# Fitting an antibody to an acyl carrier protein

The surface this antibody covers is mostly helical, with a strip of leucines bordered by aspartates and glutamates. It belongs to the acyl carrier protein of Syntrophus aciditrophicus.

Target sequence: MTLEEKIIEIIVDQLEVTAEECVPEASFINDLGADSLDLAELLLEMEDTFDVEISTEDLKKIRKIQDVIDYLKVRNVTWD

Starting antibody Fv: VH: QVQLQESGPGLVKPSQTLSLTCSFSGFSLSTLHAILGWIRQPSGKGLEWLAYIFFVENTYYNPSLKSRLTISKDTSKNQVSLKITSVTAADTAVYFCARIASKSFAYWGQGTLVTVSS VL: DIQMTQSTSSLSASVGDRVTITCRASQRIGRSLAWYQQKPGKAVKLLIYYASRLQSGVPSRFSGSGSGTDYTLTISSLQQEDFATYFCQQRNGEQFTFGQGTKLEIK

Here is the predicted structure of the unmutated complex.
């Protein structure tokens, strides 16, 4: 499974949304219905799964699915 | 081993501020990233969530108590604190701290009894 | 503001029995339902999260089920150490809400 597919898998599980809703432009809050705890737990799951540490400053820049993809790719995270 | 331990004053007089501290250890995540909260239980009664904190600035409170609550985290000491202002006998309870995971309180402290009495 | 109701406040059973404890939400909730065990003098213990997932270190005789408004905790073969009070808990929006508890007494 690709990095993008793994990211979507995590979001689907954490936010109880469908993979079809997880388009790159989808906003976590506005489009996927995330609240404050959802975002906090999503952050923690991403850090654990991909072995990264996401700063408070970087978290503020993560608003939509493409932002997560871009964040991980800049850090050369791979999957599979 | 995840461990949480509450510390509190035991006895507080009405109208004063109740201050609680939770010390924790054994987390695989940094203290900064841990999601930590407070729950209380009056004698013979149910559980009431009070507050939780993520990072240092992301604080969330039970709306019915929000005006009297302050939660804070000291990552250098591995501690989370809760203050409750203007206490009354209704604030007499066992107070628990807990770590939140999967929208649940995954690990709990033993609790500390606080009695509000003259 | 979702209310969680555990209609049975106390129930008695014998070692070896299958025990079911129920919890009802005042409206439909998602999967964010948990079950806890509380014993006197012990820390509260998470048993089940996300309605049906078993927490690490919890014996497999515990299971959770349900959806919508009706949820159950099942102990498939009651042990002497299962004497405790059991609480359900949900989260919707920014609030956590607990059921009133069901005290399980072993005959």
């Amino acid at each position: 499974m690709t990095l993008e597919e793994k990211i979507i898998e995590i979001i689907v599980d954490q936010l109880e949304v469908t993979a079809e809703e997880c388009v790159p432009e989808a906003s976590f809050i506005n489009d996927l219905g995330a609240d404050s705890l959802d975002l906090a737990e999503l952050l923690l799951e991403m850090e654990d799964t991909f072995d990264v540490e996401i700063s408070t400053e970087d978290l503020k820049k993560i608003r939509k699915i493409q932002d997560v993809i871009d964040y991980l790719k800049v850090r050369n995270v791979t999957w599979d | 081993q995840v461990q949480l331990q509450e510390s509190g004053p035991g006895l507080v007089k009405p109208s004063q501020t109740l201050s609680l501290t939770c010390s924790f250890s054994g987390f695989s995540l940094s203290t900064l990233h841990a999601i930590l909260g407070w729950i209380r239980q009056p004698s013979g009664k149910g559980l009431e969530w009070l507050a939780y904190i993520f990072f240092v600035e992301n604080t969330y409170y039970n709306p019915s108590l929000k005006s009297r609550l302050t939660i804070s985290k000291d990552t250098s000491k591995n501690q989370v604190s809760l203050k409750i202002t203007s206490v009354t006998a209704a604030d007499t309870a066992v107070y628990f701290c807990a770590r939140i995971a999967s929208k649940s309180f995954a690990y709990w402290g033993q609790g500390t009894l606080v009695t509000v009495s003259s | 503001d979702i209310q969680m109701t555990q209609s049975t406040s106390s129930l008695s059973a014998s070692v070896g029995d299958r025990v079911t404890i129920t919890c009802r939400a005042s409206q439909r909730i998602g999967r964010s339902l948990a079950w806890y065990q509380q014993k006197p003098g012990k820390a509260v213990k998470l048993l089940i999260y996300y309605a049906s997932r078993l927490q690490s270190g919890v014996p497999s005789r515990f299971s959770g089920s349900g959806s919508g408004t009706d949820y159950t905790l099942t102990i498939s073969s009651l042990q002497q150490e299962d004497f405790a009070t059991y609480f359900c808990q949900q989260r919707n929006g920014e609030q956590f809400t607990f059921g009133q508890g069901t005290k399980l007494e072993i005959k």

Binder residues are marked HC (heavy chain) or LC (light chain), and unmarked residues belong to the target. Numbering runs sequentially along each chain, without an antibody numbering scheme. All structures and binding outcomes here are computed rather than measured. Each variant is built on the best design so far, called the reference, and compared with it.

## 1. HC 55 and LC 31

HC F55 rests against T56 and L59, while LC R31 forms a salt bridge with E16 and a hydrogen bond to the D13 backbone. Is it favourable to mutate F to T at HC position 55 and R to T at LC position 31?

Prediction: No, unfavourable. HC T55 loses steady contact, and LC T31 only hydrogen-bonds to E16. Lost packing, lost charge pairing or both could be responsible.

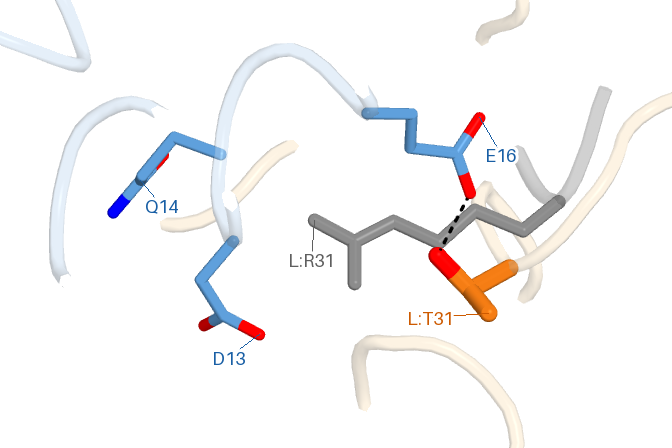
R to T at LC position 31 beside D13, Q14 and E16, with the old side chain gray, the new one orange and target residues blue. Each close-up shows one of several predicted models, with close polar atoms joined by dashes; the text follows the consensus of the predictions, so the two can differ.

## 2. HC 35, HC 54 and LC 53

HC I35 contacts L37, A40, E41 and L44, HC F54 covers A40, and LC R53 pairs with D13. Does mutating I to V at HC position 35, F to R at HC position 54 and R to F at LC position 53 make a stronger or weaker binder?

Prediction: A far weaker one. No reliable pose emerges, so new contacts are unknown. Placing a charge against a nonpolar patch is one plausible cause.

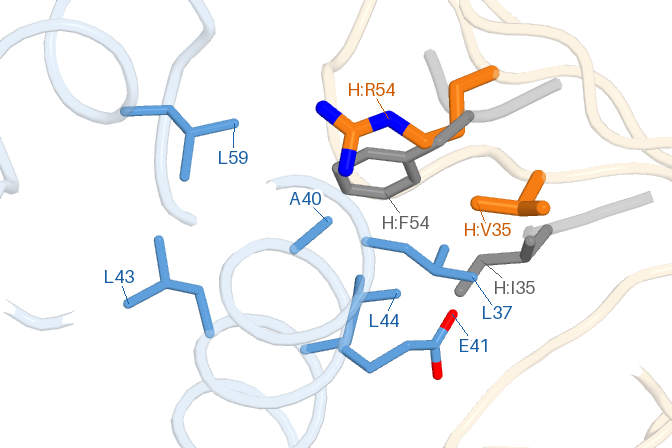
F to R at HC position 54 and I to V at HC position 35, near L37, A40 and L44.

## 3. HC 29 and HC 32

HC L29 leans on L44, and HC L32 has no lasting contact. After L to R at HC position 29 and L to E at HC position 32, how well does the antibody bind?

Prediction: Probably better than before, making this the new reference. HC R29 forms salt bridges with D48 and D51 and hydrogen-bonds to the V52 backbone, while HC E32 hydrogen-bonds to T56. Both seem suited to this polar edge, and their contributions cannot be separated.

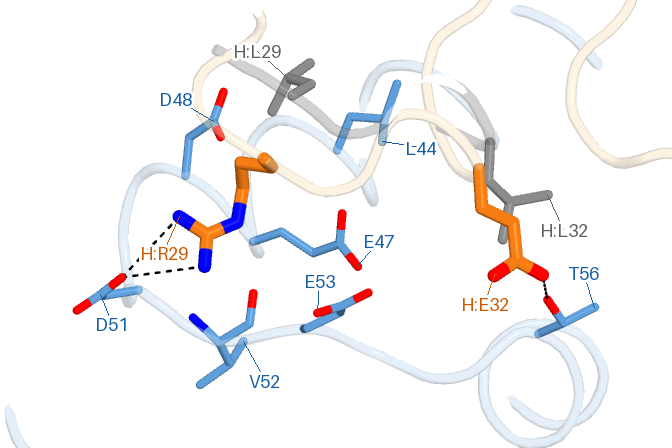
L to R at HC position 29 and L to E at HC position 32, with D48, D51, V52 and T56.

## 4. HC 36

HC L36 makes no steady contact with the target. Is L to F at this position favourable for binding?

Prediction: No, unfavourable. The phenylalanine also stays out of contact, but HC I35 loses its packing against E41, and HC F54 against L44. The larger ring may displace neighbours that do touch the target.

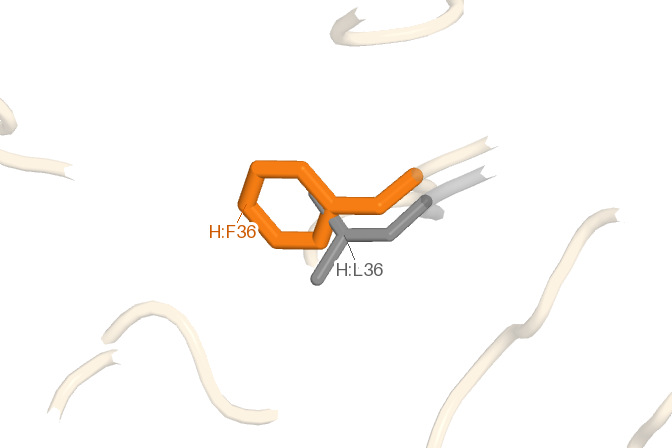
L to F at HC position 36, with no target residue close enough to draw.

## 5. HC 29, LC 31 and LC 50

HC R29 pairs with D48 and D51, LC R31 pairs with E16, and LC Y50 grazes Q14 and E41. Is binding stronger or weaker with R to V at HC position 29, R to Y at LC position 31 and Y to R at LC position 50?

Prediction: Weaker. HC V29 sits against L44 and LC Y31 against E16. LC R50 gains a salt bridge to D13 and a hydrogen bond to Q14, apparently too little to replace the lost charge pairs.

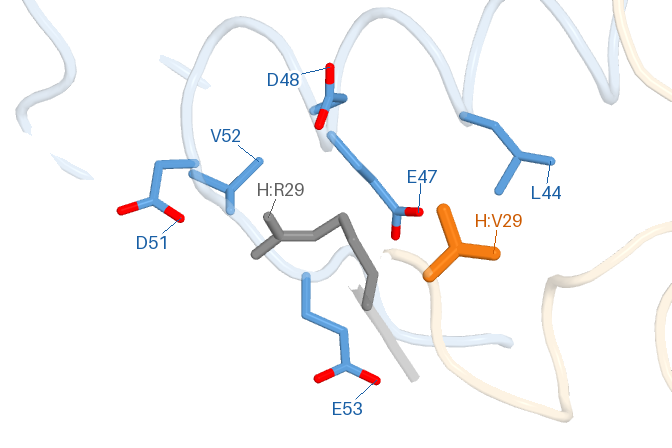
R to V at HC position 29, near L44, D48 and D51.

## 6. HC 32

HC E32 hydrogen-bonds to T56. After E to P at this position, how well does the antibody bind?

Prediction: Probably less well than before. Proline has no polar side-chain group, and the contact disappears. That loss is a likely cause, though proline may also constrain the loop unhelpfully.

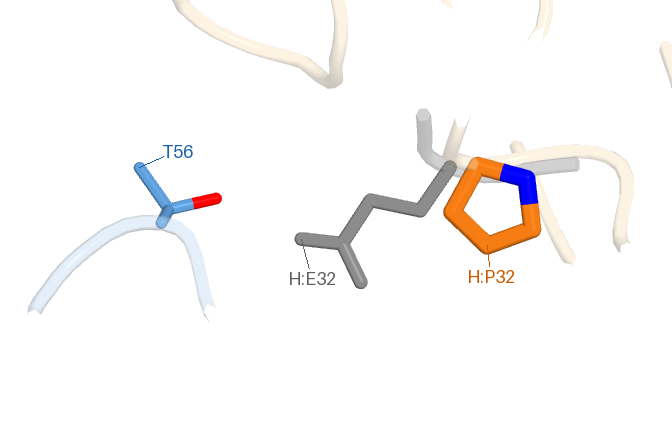
E to P at HC position 32, beside T56.

## 7. HC 101

HC A101, in the third heavy-chain binding loop, only brushes E41. Is A to R at this position a favourable mutation?

Prediction: Yes, favourable, and the variant becomes the reference. HC R101 lies against L44 and forms salt bridges with E45 and D48. Arginine probably suits this spot because its long stem can cover a leucine while its charged tip reaches the acids beyond. Nearby, HC H33 and HC F55 gain contact with L43, though some other contacts lapse.

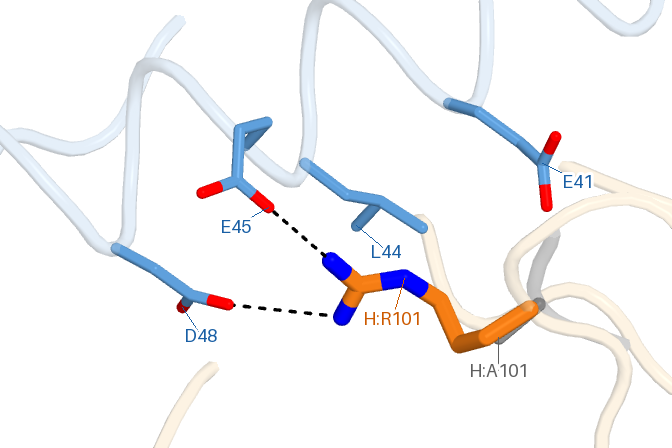
A to R at HC position 101, with E41, L44, E45 and D48.

## 8. HC 32, HC 33 and LC 91

HC E32 hydrogen-bonds to T56, HC H33 to E47 and the I54 backbone, and LC R91 pairs with D35. Do E to T at HC position 32, H to Y at HC position 33 and R to F at LC position 91 strengthen or weaken binding?

Prediction: They weaken it greatly. HC Y33 bonds to the I54 and S55 backbones, and LC F91 still touches L37. However, the T56 and E47 hydrogen bonds and the light chain's bridge to D35 vanish, which probably outweighs the gains.

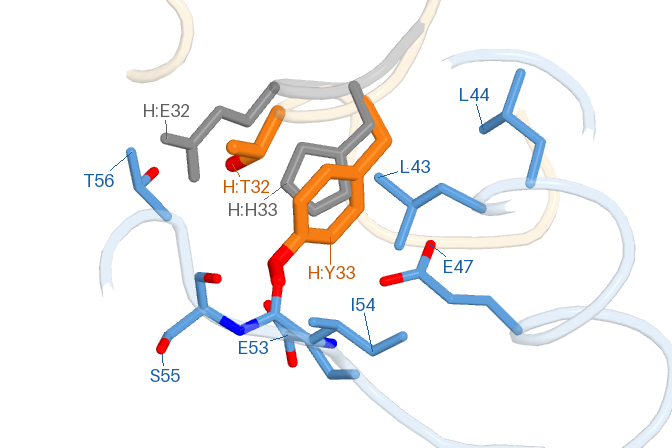
H to Y at HC position 33 and E to T at HC position 32, near E47, I54, S55 and T56.

## 9. HC 101, LC 93 and LC 96

HC R101 spans L44, E45 and D48, while LC G93 skims D35 and LC F96 skims L37. How does binding fare after R to K at HC position 101, G to N at LC position 93 and F to Y at LC position 96?

Prediction: Probably less well. The light-chain replacements make little or no contact. HC K101 keeps the charge but merely grazes E41, suggesting that arginine's reach and shape matter too.

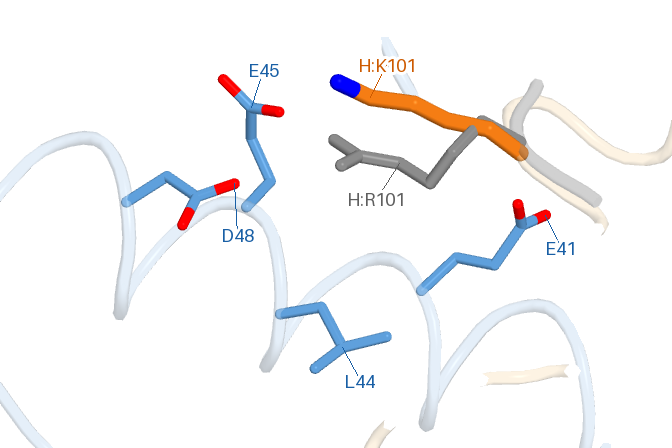
R to K at HC position 101, with E41, L44, E45 and D48.

## 10. HC 52, HC 101 and LC 31

HC Y52 lightly touches L37, HC R101 pairs with E45 and D48, and LC R31 with D13 and E16. Is it favourable to combine Y to L at HC position 52 with R to Y at both HC position 101 and LC position 31?

Prediction: No, unfavourable. HC L52 settles against L37, HC Y101 hydrogen-bonds to E45, and the LC Y31 backbone bonds to E16. Neutral contacts appear to be poor substitutes for these salt bridges.

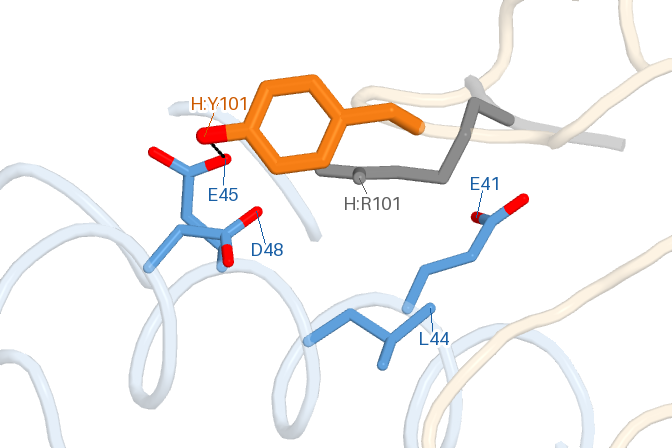
R to Y at HC position 101, with E41, L44, E45 and D48.

## 11. HC 31, HC 60 and HC 102

HC T31 has no steady contact, HC Y60 hydrogen-bonds to S36, and the HC S102 backbone bonds to E41. Do T to P at HC position 31, Y to F at HC position 60 and S to N at HC position 102 give a stronger or weaker binder?

Prediction: A stronger binder, and the new reference. HC P31 stays out of contact, HC F60 only grazes S36, and HC N102 keeps the backbone bond. These contacts do not explain the gain, but a new salt bridge from neighbouring HC K103 to E41 may contribute.

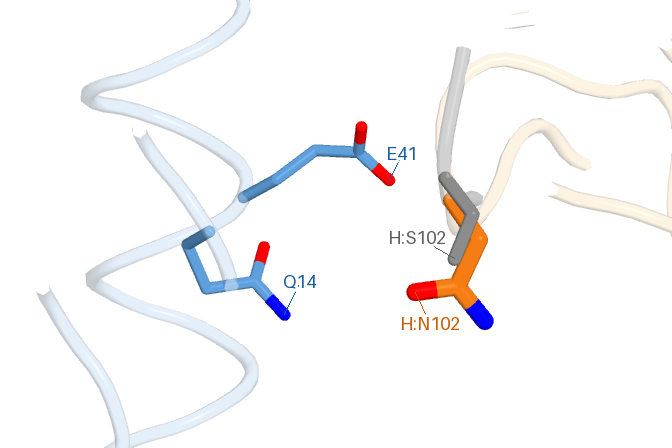
S to N at HC position 102, near Q14 and E41.

## 12. HC 30, HC 101 and LC 31

HC S30 brushes E53, HC R101 bridges to E45 and D48, and LC R31 to D13 and E16. After S to I at HC position 30, R to I at HC position 101 and R to Q at LC position 31, how well does the antibody bind?

Prediction: Probably far less well. HC I30 gains packing against E47 and E53, but HC I101 and LC Q31 scarcely reach the target. Removing positive charge from two acidic patches is the likely cost.

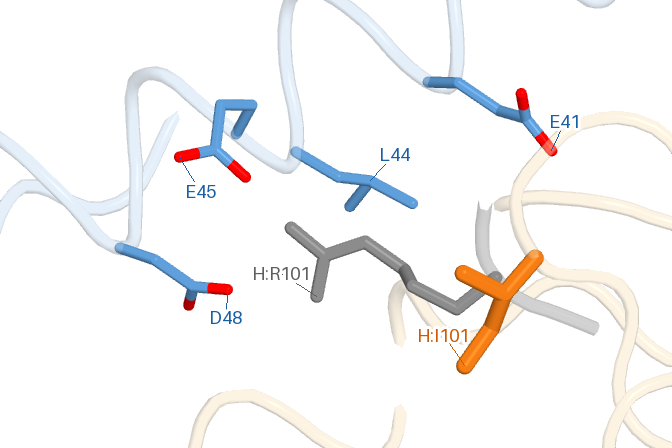
R to I at HC position 101, with E41, L44, E45 and D48.

## 13. HC 29 and HC 54

HC R29 engages E47, D48 and D51, while HC F54 covers S36 and A40. Is R to L at HC position 29, together with F to I at HC position 54, favourable?

Prediction: Roughly neutral, so the reference stands. HC L29 touches E47 without salt bridges, and HC I54 contacts L37 as well as S36 and A40. The new packing may offset the loss, or those bridges may be worth little.

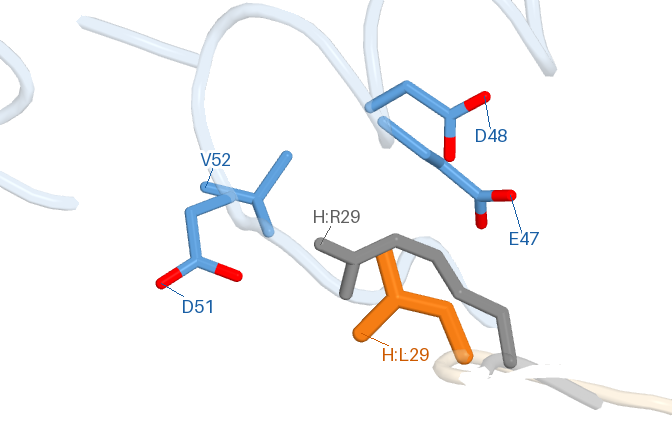
R to L at HC position 29, near E47, D48, D51 and V52.

## 14. HC 28 and HC 101

HC S28 skims D48, and HC R101 contacts L44, E45 and D48. Is the binder stronger or weaker with S to H at HC position 28 and R to M at HC position 101?

Prediction: Weaker. HC H28 finds no steady partner, and HC M101 only brushes E41. Methionine is long but uncharged, so length alone seems insufficient.

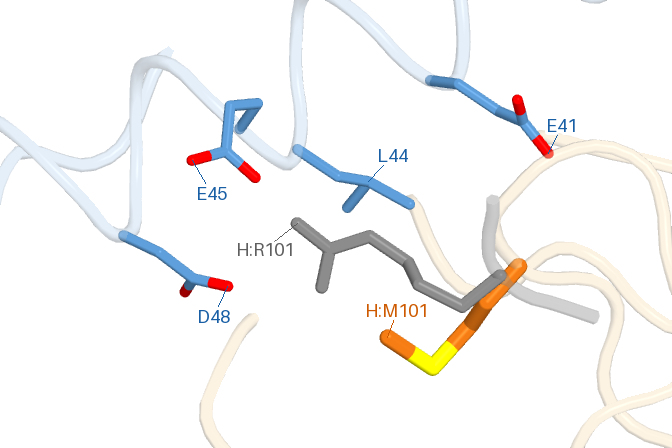
R to M at HC position 101, with E41, L44, E45 and D48.

## 15. HC 33 and HC 101

HC H33 touches L43 and bonds to E47 and the I54 backbone, while HC R101 pairs with E45 and D48. How does binding fare after H to N at HC position 33 and R to A at HC position 101?

Prediction: Probably far worse. HC N33 keeps the I54 bond and reaches T56 and L59, but releases E47 and L43. HC A101 loses the salt bridges. Undoing variant 7 probably explains part of the drop, and replacing the histidine may add to it.

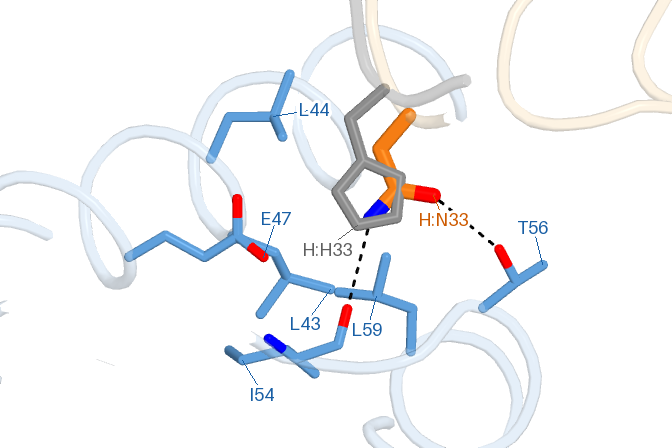
H to N at HC position 33, near L43, E47, I54, T56 and L59.

## 16. HC 102

HC N102 hydrogen-bonds to E41 through its own backbone. Is N to E at this position favourable for binding?

Prediction: No, unfavourable. The backbone bond survives, but the new carboxylate sits close to E45. Repulsion between the negative charges is the simplest explanation.

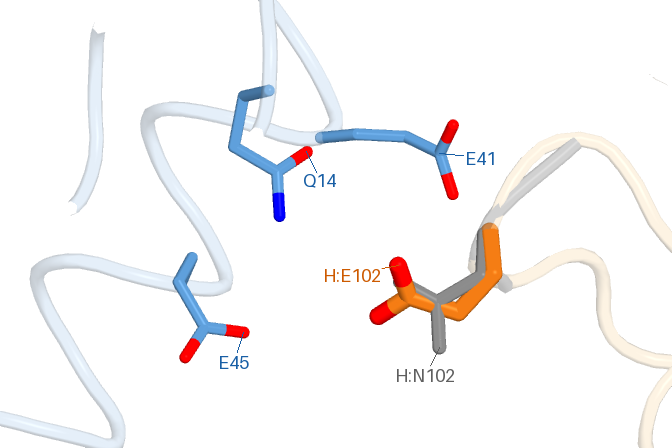
N to E at HC position 102, near Q14, E41 and E45.

## 17. HC 100, LC 31 and LC 53

HC I100 grazes E41, LC R31 pairs with D13 and E16, and LC R53 with D13. After I to Y at HC position 100 and R to H at LC positions 31 and 53, how well does the antibody bind?

Prediction: Probably much less well. HC Y100 rests on L37 and hydrogen-bonds to E41, but the histidines make almost no contact. Shorter than arginine and mostly neutral, they seem unable to hold D13 and E16.

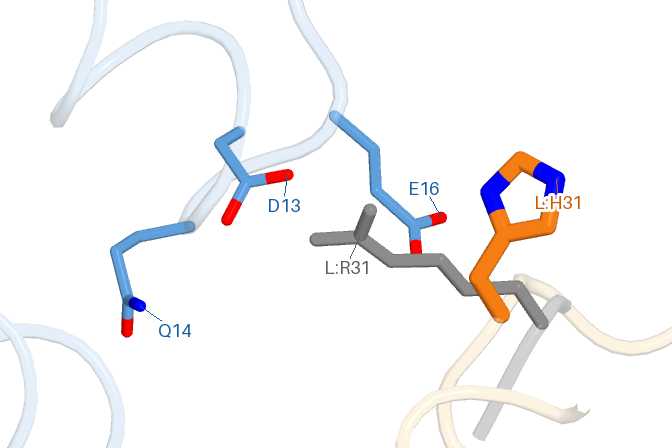
R to H at LC position 31, beside D13, Q14 and E16.

## What this target wants

The best design is variant 11, predicted to bind far better than the start. Its mutations are all in the HC: L to R at position 29, T to P at 31, L to E at 32, Y to F at 60, A to R at 101 and S to N at 102.

Final sequence: VH: QVQLQESGPGLVKPSQTLSLTCSFSGFSRSPEHAILGWIRQPSGKGLEWLAYIFFVENTFYNPSLKSRLTISKDTSKNQVSLKITSVTAADTAVYFCARIRNKSFAYWGQGTLVTVSS VL: DIQMTQSTSSLSASVGDRVTITCRASQRIGRSLAWYQQKPGKAVKLLIYYASRLQSGVPSRFSGSGSGTDYTLTISSLQQEDFATYFCQQRNGEQFTFGQGTKLEIK

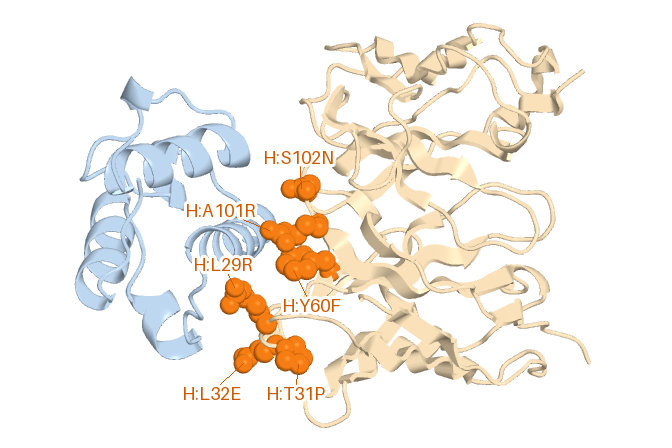
The final complex, with the target pale blue, the binder pale orange and side chains that differ from the start as orange spheres.

The predictions favour a nonpolar centre surrounded by positive charge. In the confidently modelled final interface, HC I35, HC Y52, HC F54 and HC F55 cover L37, A40, L43, L44 and L59, a surface suited to aliphatic and aromatic side chains.

The clearest preference is arginine at HC 101, facing E45 and D48. It helps on its own, and every variant replacing it fares worse, although each carries other mutations. The predictions also favour keeping LC R31 and LC R53 at the D13 and E16 patch, LC R91 at D35 and HC H33 at E47, on evidence from combined mutations. HC K103 pairs with D38 and E41, and HC E32 supplies a hydrogen bond to T56. HC R29 looks more negotiable, since leucine is tolerated there alongside isoleucine at HC 54.

The predictions argue against an acid at HC 102, a bulky ring at HC 36, proline at HC 32, and trading the arginines at HC 101 or LC 31 for neutral side chains.